The target is a DUF7344 domain-containing protein from Haloarculaceae.

Target sequence: MTNDRSTMELEAAVGQGNESVSPAVAEVLSEPYNRYVLRYLHEHPTARVEELVDVVFGAEVAESDSVATPANREPVCFSLRNTVLPELDERDYVDFDPDEQTVARADVPEDAFTAMGIDE

Starting minibinder: SRELMLELVRRFLNGEDEETIRRELEREFGFSDREFRKFRNIAKEWAAEGKEDIHIAGVFLGMYLFR

Predicted complex (target, then binder):
Amino acid sequence: MTNDRSTMELEAAVGQGNESVSPAVAEVLSEPYNRYVLRYLHEHPTARVEELVDVVFGAEVAESDSVATPANREPVCFSLRNTVLPELDERDYVDFDPDEQTVARADVPEDAFTAMGIDE
Amino acid sequence: SRELMLELVRRFLNGEDEETIRRELEREFGFSDREFRKFRNIAKEWAAEGKEDIHIAGVFLGMYLFR
């Protein structure tokens, strides 16, 4: 017999395959850049790619206390354009338009936002 | 908001008094003295490298939103 409420909340925070968060959602939320993008798009449903790059880089600087030079932005830009945004688009979480360099929030599971601490 | 952060970045880069900017960053975004030192250093370095104020403001907005 276990005291499961704390365990369930920790599993949801870690992104385990609990009943309210699928394994696919948990996998997406395990990556910080995915979380930063989706959290930003919750409040800003449409954004330009360069806007997301700046915001995600700022988040990384805040979390890791790293130096925020323009050169250190480049890996973030590359990752968003070539990995993060295409993969979120493939999952239908966002609509990524590489010609216009725009991103729109699409079919993000509400449990993904709840797992990230977003209630609205 | 992004517009407010952009305004503060522009005022700072245009040479407005740094204590005035520090107090507004503290009031509007909750920035500590340490975060203001990051603001100052980043804004100056990025501007010197030709980065536009909109990108500088976006970085600080990200730092605020996810701190």

All structures and effects on binding described here come from computational prediction, not from measurement.

Ile42→Met + Val59→Ile yields a binder predicted to grip the target more firmly than the starting design. Neither position changes partners: binder residue 42, in helix 3, still rests on target Ala68, and residue 59, in helix 4, on target Asp54 and Phe57. The longer methionine or the bulkier isoleucine may fill the same space more snugly, though their effects cannot be separated. This mutant becomes the baseline.

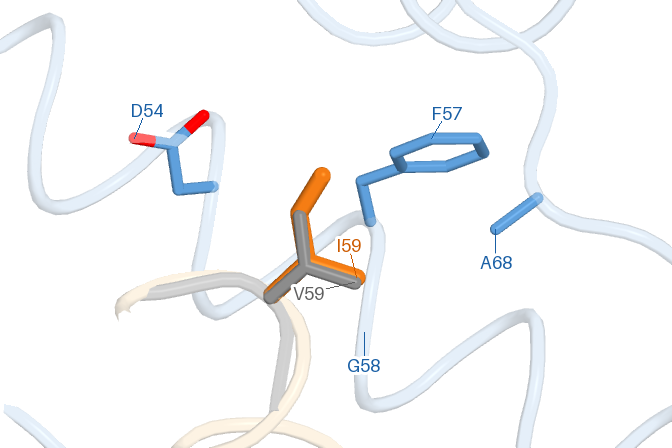
Val59→Ile, with the old side chain in gray, the new one in orange, and target Asp54, Phe57, Gly58 and Ala68 in blue. The close-ups each come from a single predicted structure, whose polar contacts are dashed; a bond that most other predictions lack is treated as absent in the text.

The mutant Ile59→Ala + Leu65→Phe + Phe66→Leu is classed by prediction as strongly affinity-reducing. In binder helix 4, Ala59 only grazes target Asp54 and Phe57, and Phe65 gives up the leucine's packing against target Tyr40. Binder Leu66 keeps the old ring's partners, target Tyr36, Arg39, Val55 and Ala59, and adds Tyr40. Lost packing at 59 and 65 is a plausible cause, although helix 3 contacts also shift. The baseline stands.

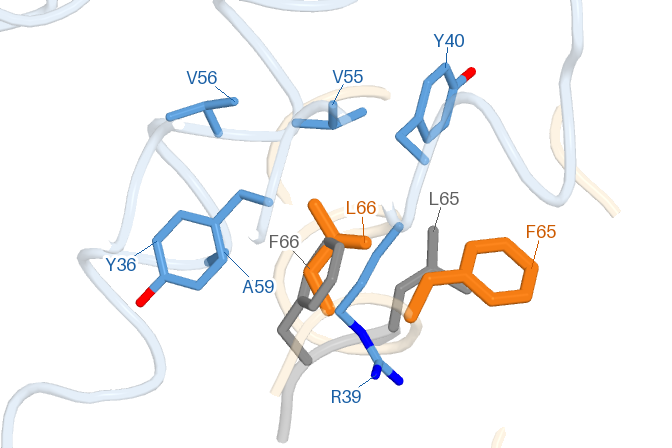
Phe66→Leu and Leu65→Phe beside target Tyr36, Arg39, Tyr40, Val55 and Ala59.

Predicted binding after Lys38→Arg + Met42→Ser is much weaker. In binder helix 3, Arg38 keeps the salt bridge to target Asp65 and adds hydrogen bonds to the backbone of target Val61 and Ser66. Binder Ser42, however, hardly reaches target Ala68, where the methionine sits. The new polar contacts may fail to make up for lost hydrophobic packing, and neither mutation is kept.

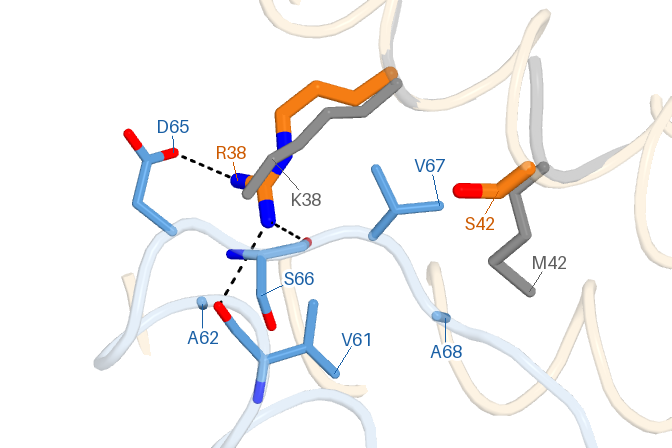
Lys38→Arg and Met42→Ser with target Val61, Asp65, Ser66, Val67 and Ala68.

Introduced into the binder, Lys51→Val + His55→Asn + Gly62→Ser gives a computed affinity that is severely compromised. No reliable complex emerges, so only the old contacts offer clues. Binder loop residue Lys51 leans on target Pro70, while His55 in helix 4 meets target Glu50 and hydrogen-bonds to Asp54. Binder Gly62 skims target Val55, Gly58 and Ala59, where there may be little room for a side chain. All three mutations are dropped.

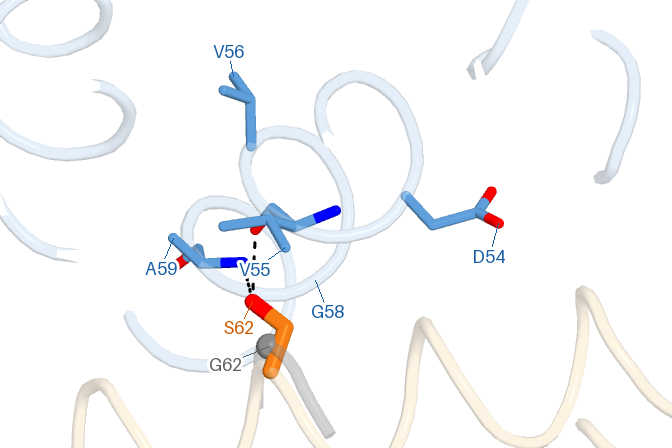
Gly62→Ser facing target Asp54, Val55, Gly58 and Ala59.

Under Arg34→Glu + Ile59→Asn, modelled affinity for the target goes down. The charge reversal in binder helix 3 removes a salt bridge to target Asp65. Polar Asn59 still meets target Phe57 but leaves Asp54, and binder Trp46 loses its hold on target Ala68 and Thr69. Either the unsuitable charge or the loss of a hydrophobic side chain could be responsible. The baseline is unchanged.

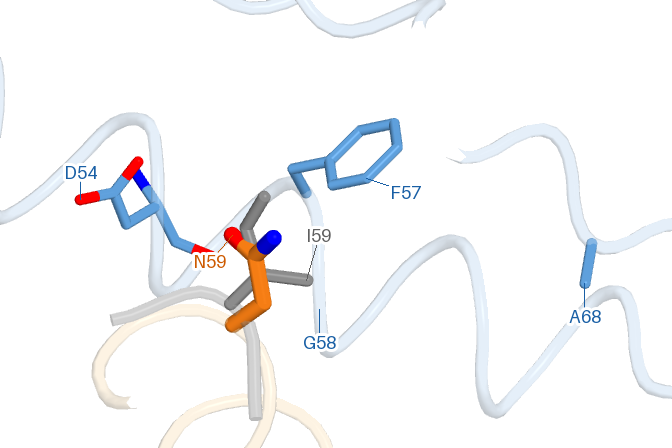
Ile59→Asn with target Asp54, Phe57, Gly58 and Ala68.

Asp53→Pro yields a binder expected to hold the target more firmly than the baseline does. Neither residue makes a lasting contact with the target, so the contacts do not explain the gain. Binder position 53 lies near the beginning of helix 4, where proline is often well tolerated and might stiffen the backbone in a useful shape. Pro53 joins the baseline.

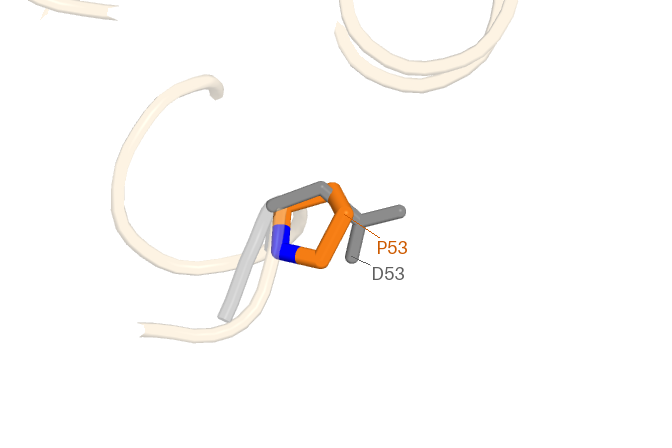
Asp53→Pro, with no target residue near enough to be drawn.

For Met42→Trp + Gly62→Asp + Met63→Phe, the predicted classification is strongly affinity-reducing. This mutant cannot be placed on the target with confidence. In the baseline, binder Met42 contacts target Ala68, and binder Met63, in helix 4, covers target Gly58, Val61 and Ala62. Rigid rings may fit poorly where flexible methionines lie, and Asp62 adds bulk and charge where the binder passes close to the target. None is retained.

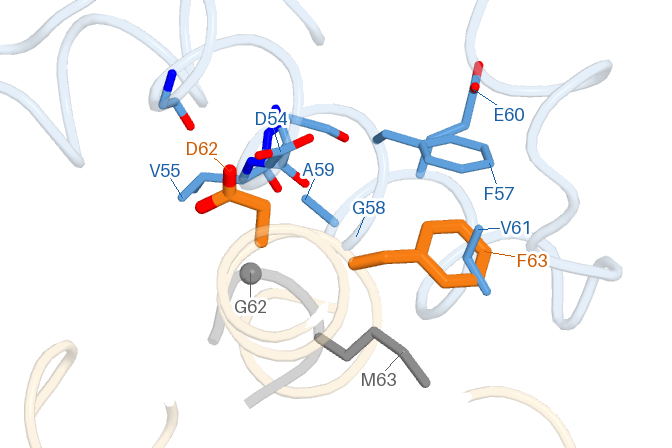
Met63→Phe and Gly62→Asp, overlaid on the baseline pose, near target Val55, Gly58, Ala59 and Val61.

Binding after Lys51→Ala + Phe66→Lys is computed to be far weaker. Binder Ala51 still touches target Pro70. Binder Lys66 keeps target Tyr36 and Ala59 but trades Arg39 and Val55 for Ala62 and Glu63, while binder Met42 and Trp46 also lose packing. Suspicion falls on replacing a broad hydrophobic ring with a charged chain, although this pair does not isolate that change. The baseline stays.

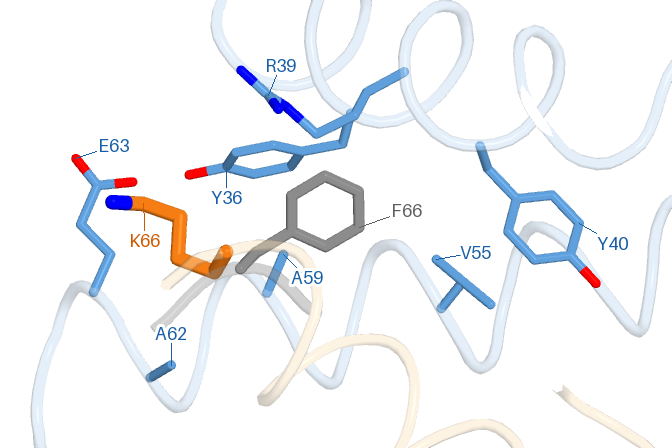
Phe66→Lys among target Tyr36, Arg39, Val55, Ala59, Ala62 and Glu63.

Introduced alone, Phe66→Glu leaves predicted affinity badly compromised. Like the lysine, binder Glu66 loses target Arg39 and Val55, and it also brings a negative charge close to target Glu63. Repulsion may contribute, but mutants of both charges fare poorly, which suggests that lost hydrophobic packing is the shared problem. Phe66 remains in the baseline.

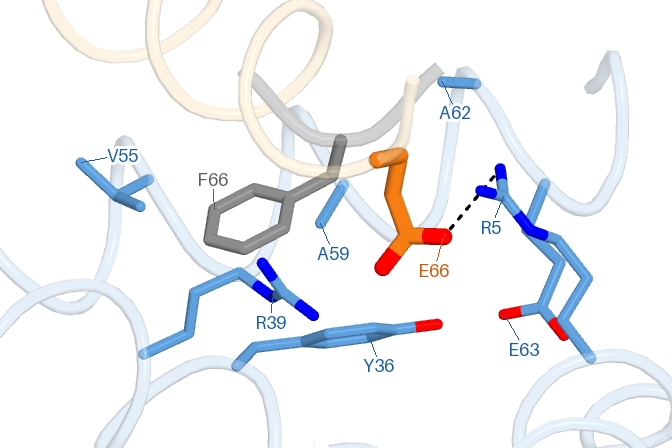
Phe66→Glu with target Tyr36, Arg39, Val55, Ala59 and Glu63.

Under Trp46→Asp + Gly62→Gln, expected affinity drops sharply. The mutant has no dependable bound arrangement. In the baseline, binder Trp46 reaches from helix 3 across target Phe57, Ala68, Thr69, Pro70 and Arg73, and hydrogen-bonds to the Ala68 backbone. A small, charged aspartate probably cannot cover that surface, and glutamine may crowd the space at binder position 62. Both mutations are discarded.

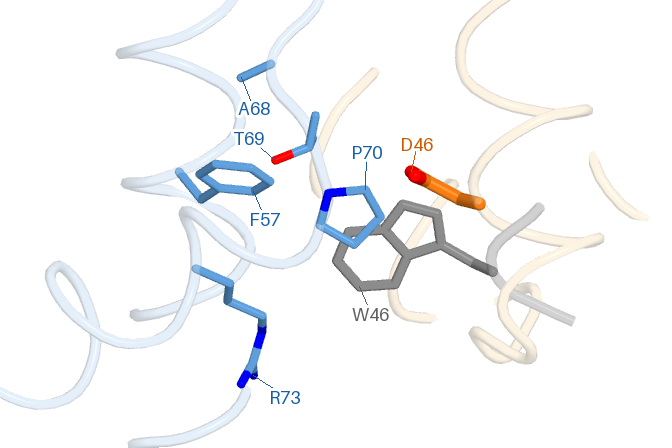
Trp46→Asp against target Phe57, Ala68, Thr69, Pro70 and Arg73.

Arg34→Tyr + Gly62→Phe + Phe66→Tyr yields a binder predicted to grip far less firmly than the baseline. Again the complex is too uncertain to read. Binder Arg34 by now only brushes target Asp65, and Tyr66 preserves an aromatic ring, making bulk at 62 the leading suspect. Every mutant that replaces binder Gly62 has this same placement problem, though each carries other mutations too. The baseline holds.

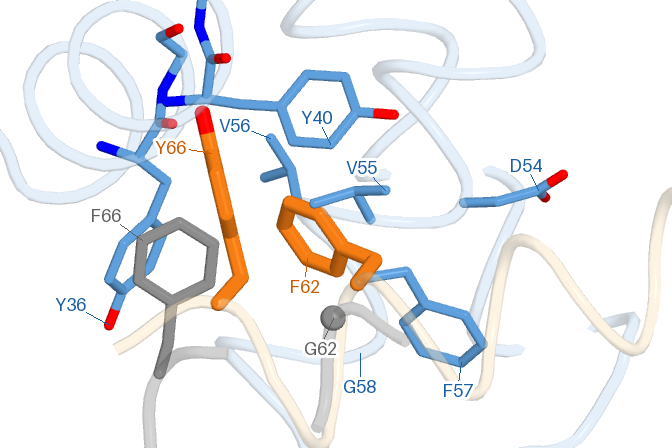
Phe66→Tyr and Gly62→Phe, overlaid on the baseline pose, near target Tyr36, Tyr40, Val55 and Gly58.

The mutant Leu61→Lys + Met63→Arg is modelled as strongly affinity-reducing. In binder helix 4, residue 61 stays at the fringe of target Tyr40, while Arg63 retains target Ala62 but loses Gly58 and Val61. Binder Met42 also leaves target Ala68, and binder His55 leaves target Glu50. Arginine may suit this nonpolar patch poorly, or Lys61 may disturb the binder's own packing. Neither is carried forward.

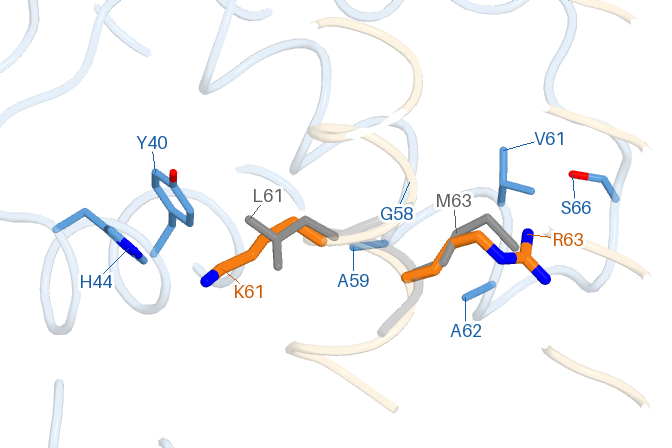
Met63→Arg and Leu61→Lys with target Tyr40, His44, Gly58, Val61 and Ala62.

Predicted binding after Asn41→Glu + Lys51→Ile is stronger. Binder Glu41, in helix 3, lies against target Val67, whereas the asparagine has no stable partner. Binder Ile51 keeps the contact with target Pro70, whose nonpolar ring may suit it better than it suits lysine. Binder Lys38 swaps its salt bridge for hydrogen bonds to the backbone of target Val61 and Ser64. Binder Met42 gains target Val61, while Met63 loses both that residue and target Gly58. Either mutation could drive the gain, and both enter the baseline.

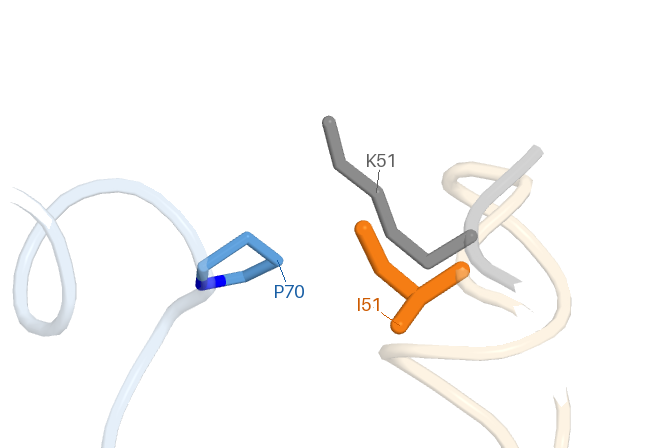
Lys51→Ile beside target Pro70.

Introduced together, Trp46→Phe + Ile56→Leu + Arg67→Gln give an improved computed affinity. Binder Phe46 keeps target Phe57, Thr69 and Pro70 but gives up Arg73 and Ala68, hydrogen bond included. Binder Glu45 now meets target Thr69 and Pro70, and Lys38 meets target Val67, so the smaller ring may let helix 3 settle against this target loop. Binder residue 56, in helix 4, still lacks a stable target partner, and terminal residue 67 still just grazes target Ala62, but either could act indirectly. The baseline takes all three.

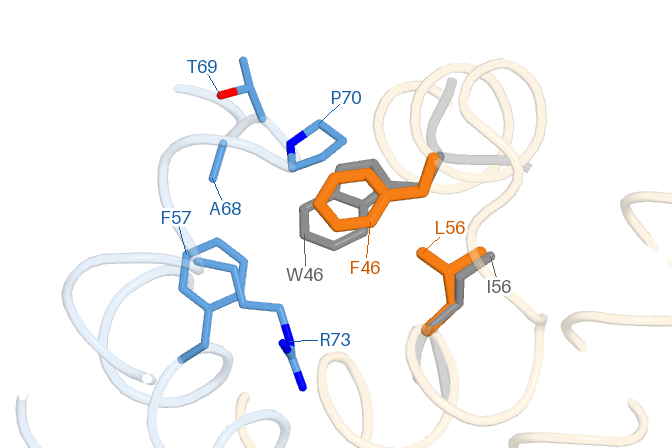
Trp46→Phe and Ile56→Leu with target Phe57, Ala68, Thr69, Pro70 and Arg73.

Under Arg2→Asn, predicted affinity holds roughly steady. Binder Arg2, in helix 1, lies against target Glu51 and forms a salt bridge with it, whereas asparagine makes no persistent contact. That ion pair apparently adds little, perhaps because water competes for both charges. The baseline keeps Arg2.

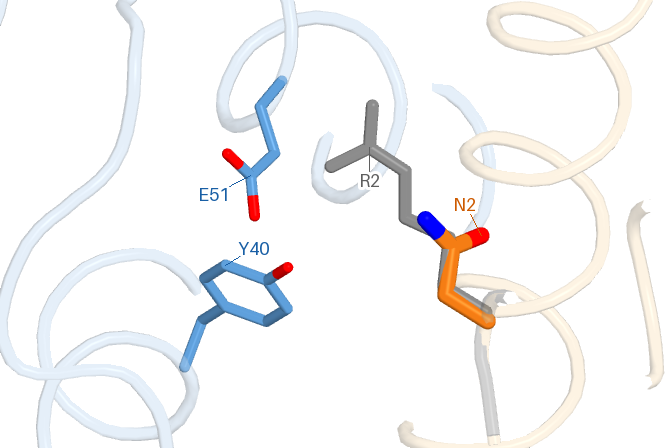
Arg2→Asn near target Tyr40 and Glu51.

Phe46→Tyr + Phe66→Ser yields a binder expected to grip the target less firmly than the baseline. Binder Tyr46 preserves the ring's packing and adds hydrogen bonds to the backbone of target Ala68 and Thr69. Binder Ser66 retains only target Ala59, losing Tyr36, Arg39 and Val55, and a few other contacts shift. In line with the other mutations at 66, the missing ring is the likelier cause, though Tyr46 is untested alone. Neither is adopted.

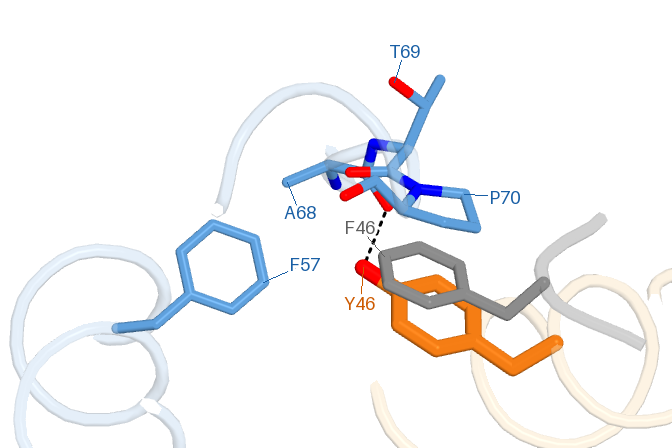
Phe46→Tyr with target Phe57, Ala68, Thr69 and Pro70.

The best design overall carries Asn41→Glu + Ile42→Met + Trp46→Phe + Lys51→Ile + Asp53→Pro + Ile56→Leu + Val59→Ile + Arg67→Gln. It is predicted to bind far better than the starting design, with a confidently modelled interface.

Final sequence: SRELMLELVRRFLNGEDEETIRRELEREFGFSDREFRKFREMAKEFAAEGIEPIHLAGIFLGMYLFQ

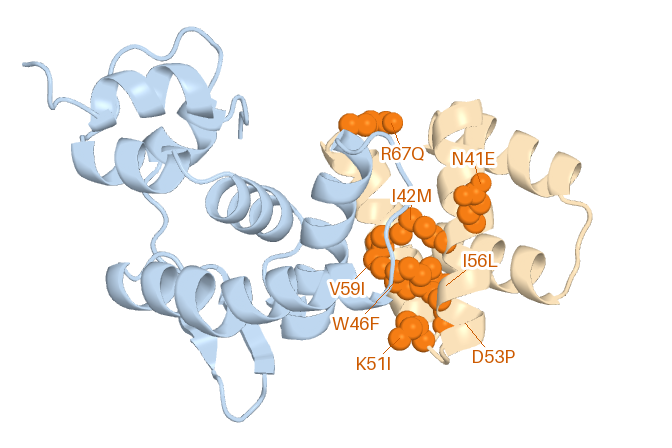
The final complex, with the target in pale blue, the binder in pale orange, and side chains that differ from the start as orange spheres.

The predictions favor a binder whose helix 4 presents a largely hydrophobic face to the target's helices. The clearest case is binder Phe66, whose ring lies against target Tyr36, Arg39, Val55 and Ala59. Alongside it, binder Ile59 meets target Asp54 and Phe57, Met63 covers target Gly58, Val61 and Ala62, Leu65 rests on target Tyr40, and His55 hydrogen-bonds to target Asp54. Binder position 62 seems best left as glycine.

On binder helix 3, they favor an aromatic ring at 46 against target Phe57, Thr69 and Pro70, and a flexible hydrophobic side chain at 42 against target Val61 and Val67. Binder Lys38 adds hydrogen bonds to the target backbone, and binder Glu41, Glu45 and Glu49 line the target loop. Proline at binder position 53 helps without a stable target contact, while the Arg2 salt bridge looks dispensable. The predictions disfavor charged or small residues at binder position 66, small or polar ones at 42 and 59, and charge at 46 or 63, though apart from Phe66→Glu these warnings all rest on combined mutations.